Client: A lone tryptophan sits on a helix in the site I'm interested in. The target is a DUF6924 domain-containing protein from Rhodobacterales, possibly just one domain of it.

Target: MDDETIKLIRTDYSDDTSWEALTEVATRENAIGFAGEFDLVEDPELDGMEPADLAERFPDDVILLIADDHAFSDQTWPILCYDTESDREFRVPAKDAWGVESNLGTGNMDFEEMLGMTDEDGVFMVPA

Starting minibinder: RRRRLVEVLDPTPRLVEMSNGREVPFVPVIIEVDGREYPALLVELAPGEYRYFVVPKAKRFPIR

Here is the predicted structure of the unmutated complex.
């Protein structure tokens, strides 16, 4: 395994069904046959934890994917992509999270490039 | 300049739908990033504006 697997961390524990749906979509093959692969992290102690506090908890990870209350309140499940080094972030719908993992993990894009690839609504654009 | 085009697998442009619903031209390629080769889509987001998107190794590549 040449790439580190990005963590997808649950921080809202109010509804297990929503978490199960989000992770199913994030790991499912899209229409062009691509699926994301993530290190899924659940720990009730992380409930409500802010991204910067998660970065302290997971100090070996530069990029974190976070399924927070916002991600579960929108039908696209917009996962938070957080850069622990710059304290910057963007959102990516669960179905498109494969593109974050594939392009960050290989070094084809850095966080700044991915942030610049968001649409008018701040959502990261990938082939789907 | 960390990435380099290694090979164009099929030079005939095809269309791919972006996650925002737009259809844009692409060609399948191999690129090199930091000494490693990856399958990718070379996508024309607008006239003359090109981007490489590395794709995961899938069981199938439904590129048409």
């Amino acid at each position: 395994m040449d790439d580190e697997t990005i963590k997808l961390i649950r921080t809202d524990y109010s509804d297990d069904t929503s978490w199960e749906a989000l992770t199913e979509v994030a790991t499912r093959e899209n229409a062009i046959g691509f699926a994301g692969e993530f290190d899924l992290v659940e720990d009730p102690e992380l409930d409500g934890m802010e991204p910067a506090d998660l970065a302290e908890r997971f100090p070996d990870d530069v990029i974190l994917l976070i399924a927070d209350d916002h991600a579960f309140s929108d039908q696209t499940w917009p996962i938070l992509c957080y850069d622990t080094e710059s304290d910057r972030e963007f959102r990516v719908p669960a179905k498109d999270a494969w593109g974050v993992e594939s392009n960050l993990g290989t070094g084809n894009m850095d966080f700044e490039e991915m942030l610049g690839m968001t649409d008018e609504d701040g959502v990261f654009m990938v082939p789907a | 300049r960390r990435r380099r085009l290694v090979e164009v697998l099929d030079p005939t442009p095809r269309l791919v739908e972006m996650s925002n619903g737009r259809e844009v031209p692409f060609v399948p390629v191999i690129i090199e990033v930091d000494g490693r080769e990856y399958p990718a889509l070379l996508v024309e987001l607008a006239p003359g504006e090109y981007r490489y998107f590395v794709v995961p190794k899938a069981k199938r590549f439904p590129i048409r």

Consultant: All the structures and outcomes here come from computer prediction, and none from a laboratory measurement.

Client: What does S19->W + N20->F + Y38->L do to the binder?

Consultant: Predicted affinity is about the same. Both new loop aromatics lie against target M117, and L38 keeps the tyrosine's contact with target T106, but backbone hydrogen bonds to target V126 and A128 disappear. The added packing may only offset that loss, and the starting design stays.

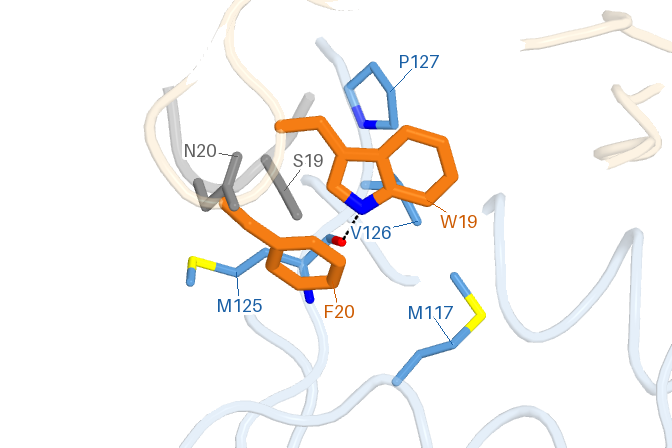
S19->W + N20->F near target M117 and M125 to P127, with the old binder overlaid on the new pose, old side chains gray, new ones orange and target residues blue. Each close-up shows one of several predicted models, with close polar atoms joined by dashes; only those that persist from model to model count as bonds in the text.

Client: And N20->Q alone?

Consultant: Computed binding holds level. Glutamine still rests on target M125 and adds a hydrogen bond to the target's F124 backbone, without evident benefit, so it isn't kept.

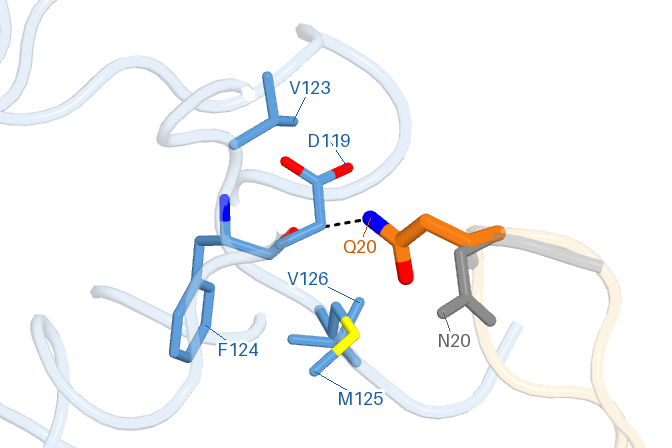
N20->Q beside target F124, M125 and V126.

Client: How about N20->S + L41->A + R60->I?

Consultant: This mutant is less likely to bind, by the model, and has no reliable placement. The original residues touch target M125, touch P127 and form a salt bridge with E29, respectively. Shorter side chains or the lost charge could be responsible, but I can't separate them.

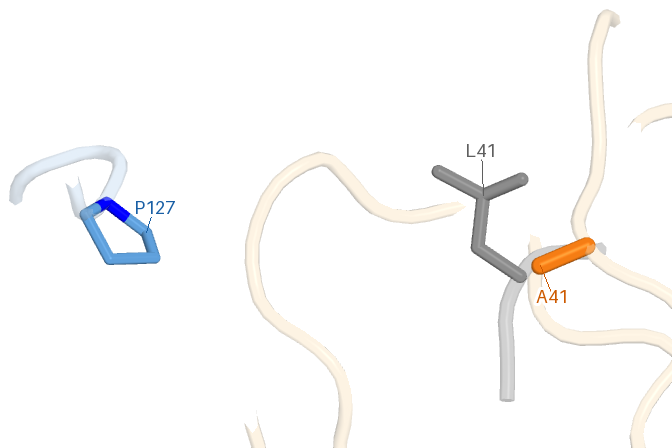
L41->A with target P127.

Client: What happens with R2->K + R3->H + P62->I?

Consultant: The modelled interaction hardly changes. The arginines' salt bridges to the target's D110 and E113 patch go, while H3 hydrogen-bonds to target N108 and I62 retains the contact with target I32. Those salt bridges seem dispensable in this combination. We stay with the start.

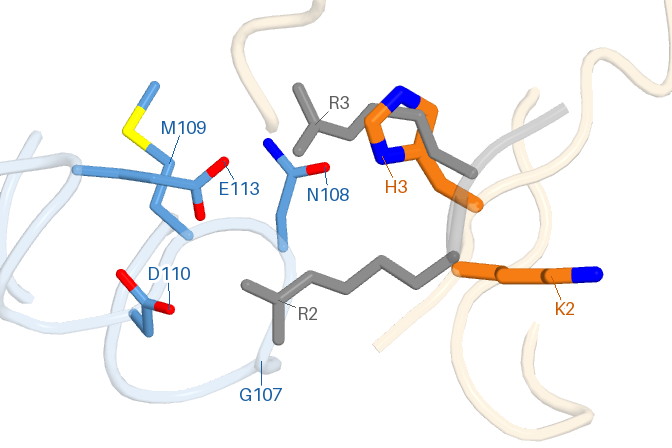
R2->K + R3->H near target N108, D110 and E113.

Client: And R3->K + F53->Y + V54->I?

Consultant: There is no real shift in predicted affinity, so none is adopted. K3 bonds to target N108 but gives up target E113, which binder R51 picks up. Y53 stays against target M109, M117 and P127, losing V126. I54 keeps a backbone hydrogen bond to target N103. This strand appears to tolerate similar side chains.

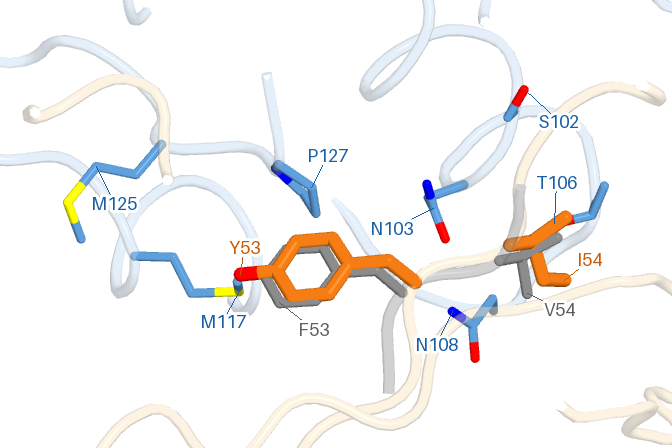
F53->Y + V54->I among target N103, N108, M117 and P127.

Client: What about P62->F?

Consultant: Computed binding goes down. This loop proline lies against target I32, and the mutant can't be placed with confidence. Since isoleucine is tolerated there alongside other swaps, the ring's bulk may matter more than losing proline.

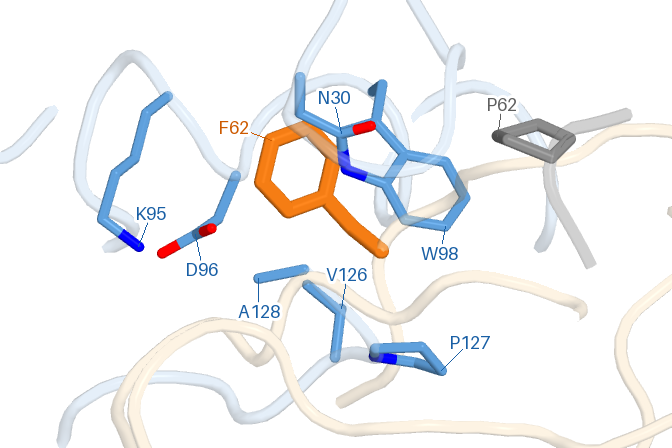
P62->F overlaid on the earlier pose, near target N30, W98 and P127.

Client: How does E17->R + S19->Y + Y52->K fare?

Consultant: The modelled interaction gets weaker, with no dependable pose. The original residues use their backbones to hydrogen-bond to target A128, V126 and N108, respectively. New side chains might disturb that alignment, though no single swap can be blamed.

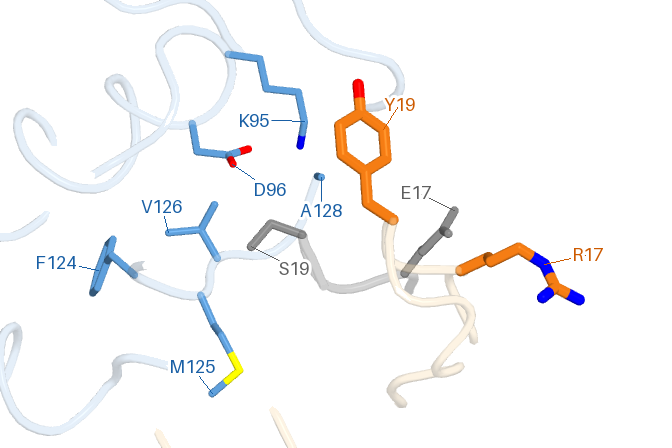
E17->R + S19->Y overlaid on the earlier pose, near target D96, V126 and A128.

Client: And Y38->H + F53->W?

Consultant: It is about as likely to bind, by the model, so the start remains the best design so far. H38 still meets target T106, and W53 covers target M109, M117 and P127, though not V126. Both strand positions seem to accept other rings.

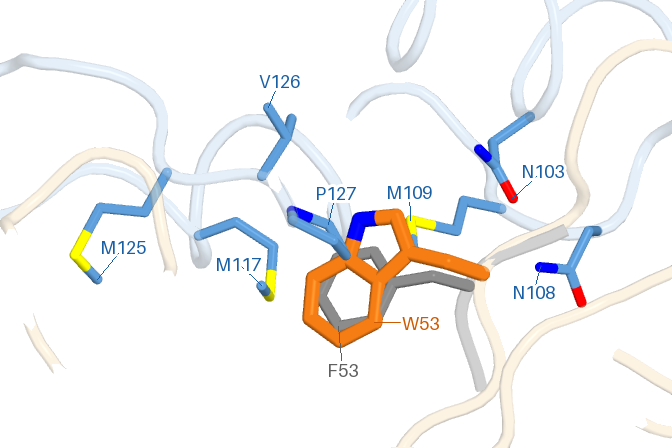
F53->W with target M109, M117 and P127.

Client: What does M18->F do?

Consultant: Predicted affinity is higher, making this the best design so far. Methionine on this strand touches target V126 and P127, and phenylalanine reaches M125 too. A broad, rigid ring plausibly covers this nonpolar loop better. Elsewhere, binder V55 gains contact with target W98, while binder L41 leaves target P127.

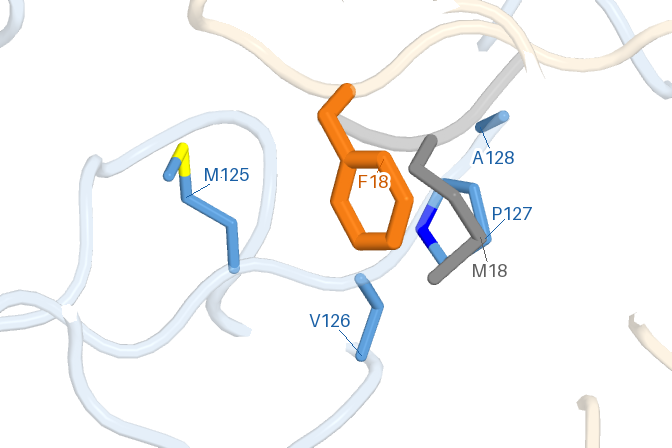
M18->F beside target M125 to A128.

Client: With F18 in place, what about V16->I + S19->N?

Consultant: Computed binding goes up, and both swaps carry forward. In the F18 design, S19 hydrogen-bonds to target D96. N19 keeps that bond, nestles against target D96, M125 and V126, and bonds to the backbone of F124 and V126. I16 retains target P127 but loses A128. An amide both donates and accepts hydrogen bonds, which should suit an exposed backbone, but neither swap is tested alone.

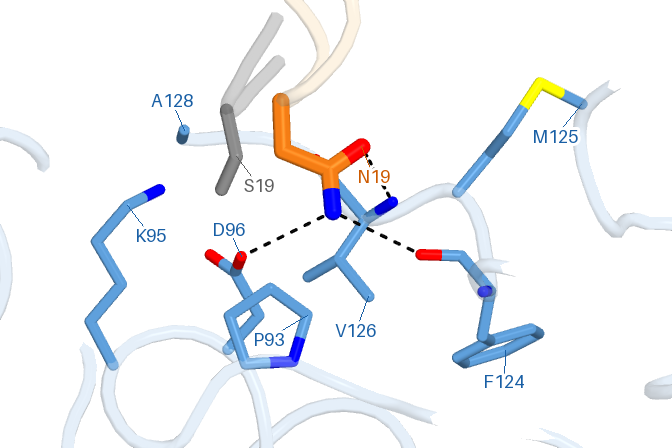
S19->N among target D96, F124, M125 and V126.

Client: And F18->A + I31->T?

Consultant: Predicted affinity is far lower, and no trustworthy pose emerges. Alanine is too small to replace the ring's coverage of target M125 to P127. Binder I31 only grazes target N108, but a polar threonine might unsettle its strand, so either swap could contribute.

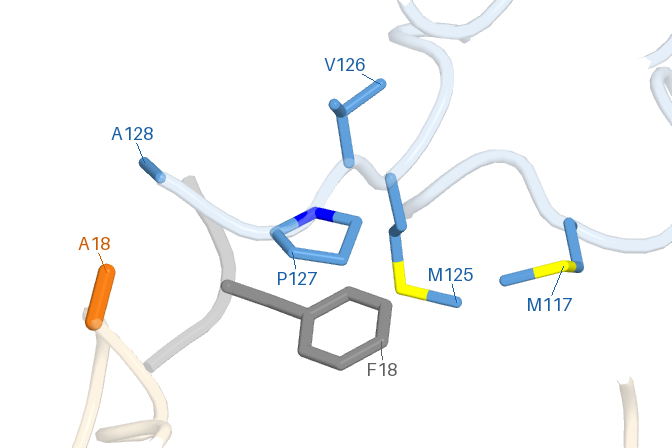
F18->A overlaid on the earlier pose, near target M117 and M125 to A128.

Client: What about K57->G?

Consultant: Computed binding is essentially unchanged, and the swap is set aside. Neither residue makes a lasting contact with the target from this loop position.

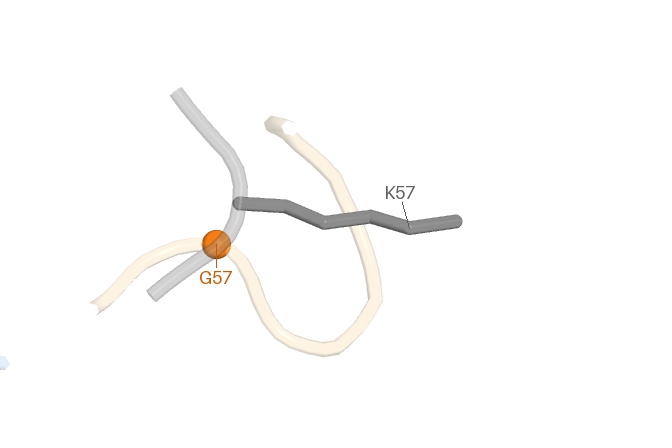
K57->G, with no target residue near enough to draw.

Client: And R1->K?

Consultant: The modelled interaction gets weaker. In the best design so far, R1 forms salt bridges with target D110 and E113, whereas lysine finds no steady partner. Binder N20 also loses target M125, and binder F53 loses target W98 and G99, so the cost may lie partly in a wider shift.

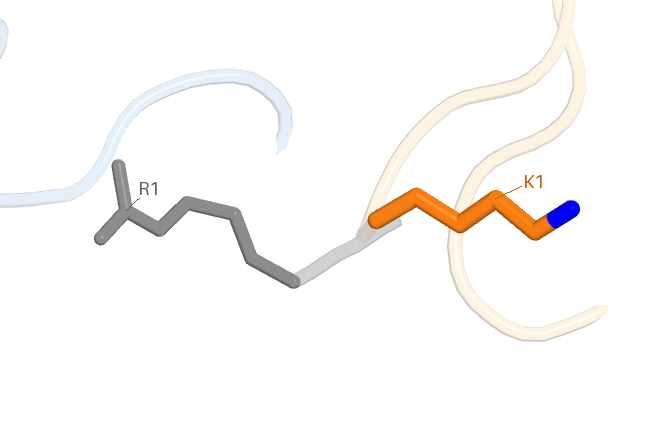
R1->K, with the old binder overlaid on the new pose and no target residue close enough to show.

Client: What does R3->N give?

Consultant: Much the same predicted affinity, so R3 stays. Asparagine hydrogen-bonds to target N108 but lacks the salt bridge to E113. Like histidine and lysine here, it suggests that a polar contact with N108 is enough.

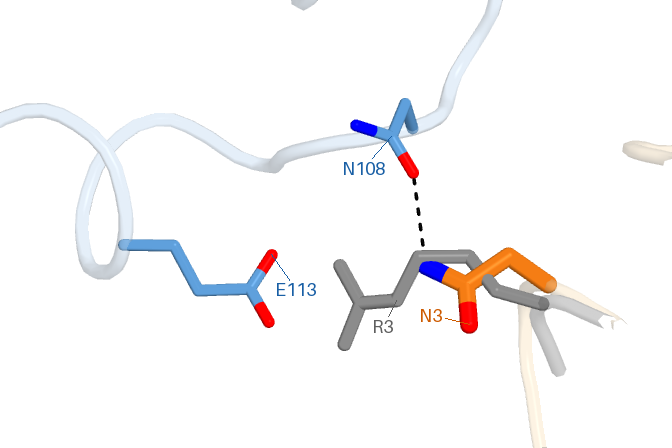
R3->N with target N108 and E113.

Client: How about I31->V + V55->L + P62->K?

Consultant: This mutant is far less likely to bind, by the model, and its placement is uncertain. Beforehand, I31 brushes target N108, V55 sits against target F34 and W98, and P62 meets target I32. Leucine might crowd the aromatics, or lysine might suit a nonpolar neighbour poorly, but the contacts can't settle it.

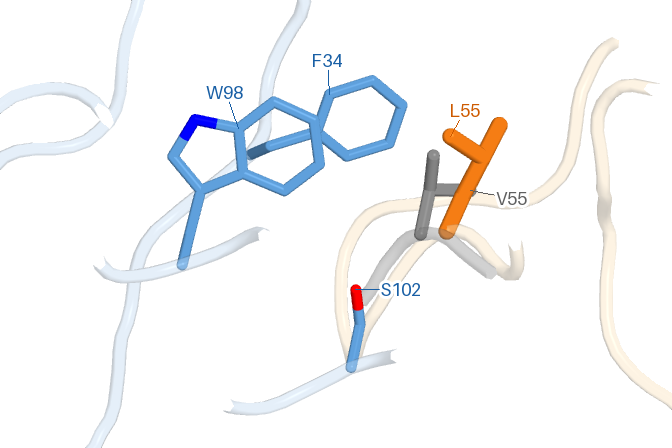
V55->L near target F34, W98 and S102.

Client: And R1->A + P56->G + K57->G?

Consultant: Computed binding goes up sharply, and all three are kept. A1 trades the arginine's salt bridges for packing against target G107 and N108. G56 gives up proline's contact with target F34 and W98 and makes a backbone hydrogen bond to S102. Binder V55 leaves target F34 for I32 and a backbone bond to N30, while binder R60 pairs with target E37. Glycine's flexibility may let the loop settle differently. K57->G does little alone, which points to the other swaps or to the combination.

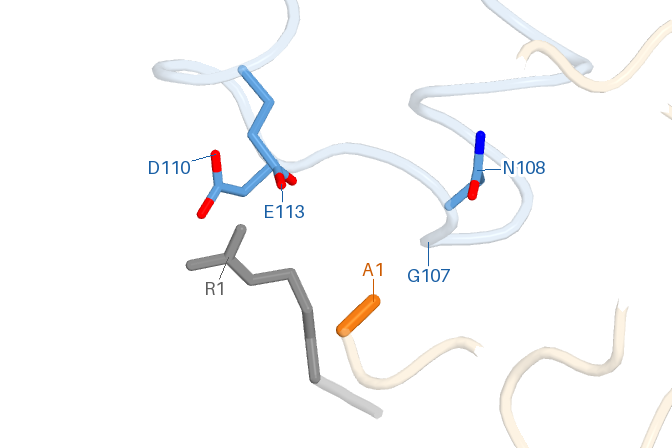
R1->A near target G107, N108, D110 and E113.

Client: Which design is best overall?

Consultant: The one carrying R1->A + V16->I + M18->F + S19->N + P56->G + K57->G. Its predicted affinity is far higher than the start's, and its interface is modelled with confidence.

Final design: ARRRLVEVLDPTPRLIEFNNGREVPFVPVIIEVDGREYPALLVELAPGEYRYFVVGGAKRFPIR

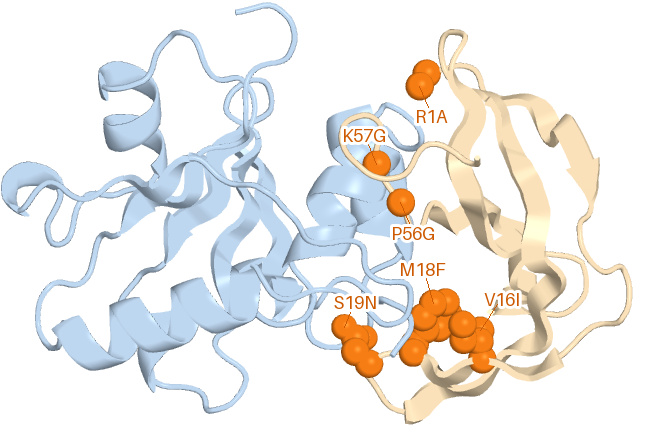
The whole final complex, with the target pale blue, the binder pale orange and side chains that differ from the start as orange spheres.

Client: So what does this target want from a binder?

Consultant: The predictions favor aromatics at binder positions 18 and 53, covering the target's nonpolar surface around M117, V126 and P127. Phenylalanine beats methionine at 18, while larger rings at 53 show no gain in the combinations tried. Alongside, they favor asparagine at 19, introduced with isoleucine at 16, bonding to target D96 and the nearby backbone.

Binder positions 52, 54 and 56 supply backbone hydrogen bonds to target N108, N103 and S102. The favored arrangement has valine at 55 against target W98, with glycines at 56 and 57 and alanine at 1 taken as a set. Position 3 seems to need only a polar side chain that reaches target N108.

The predictions argue against lysine at 1 and phenylalanine at 62. Less certainly, because these swaps come in groups, they discourage shrinking 18, enlarging 55 or putting a bulky ring at 19.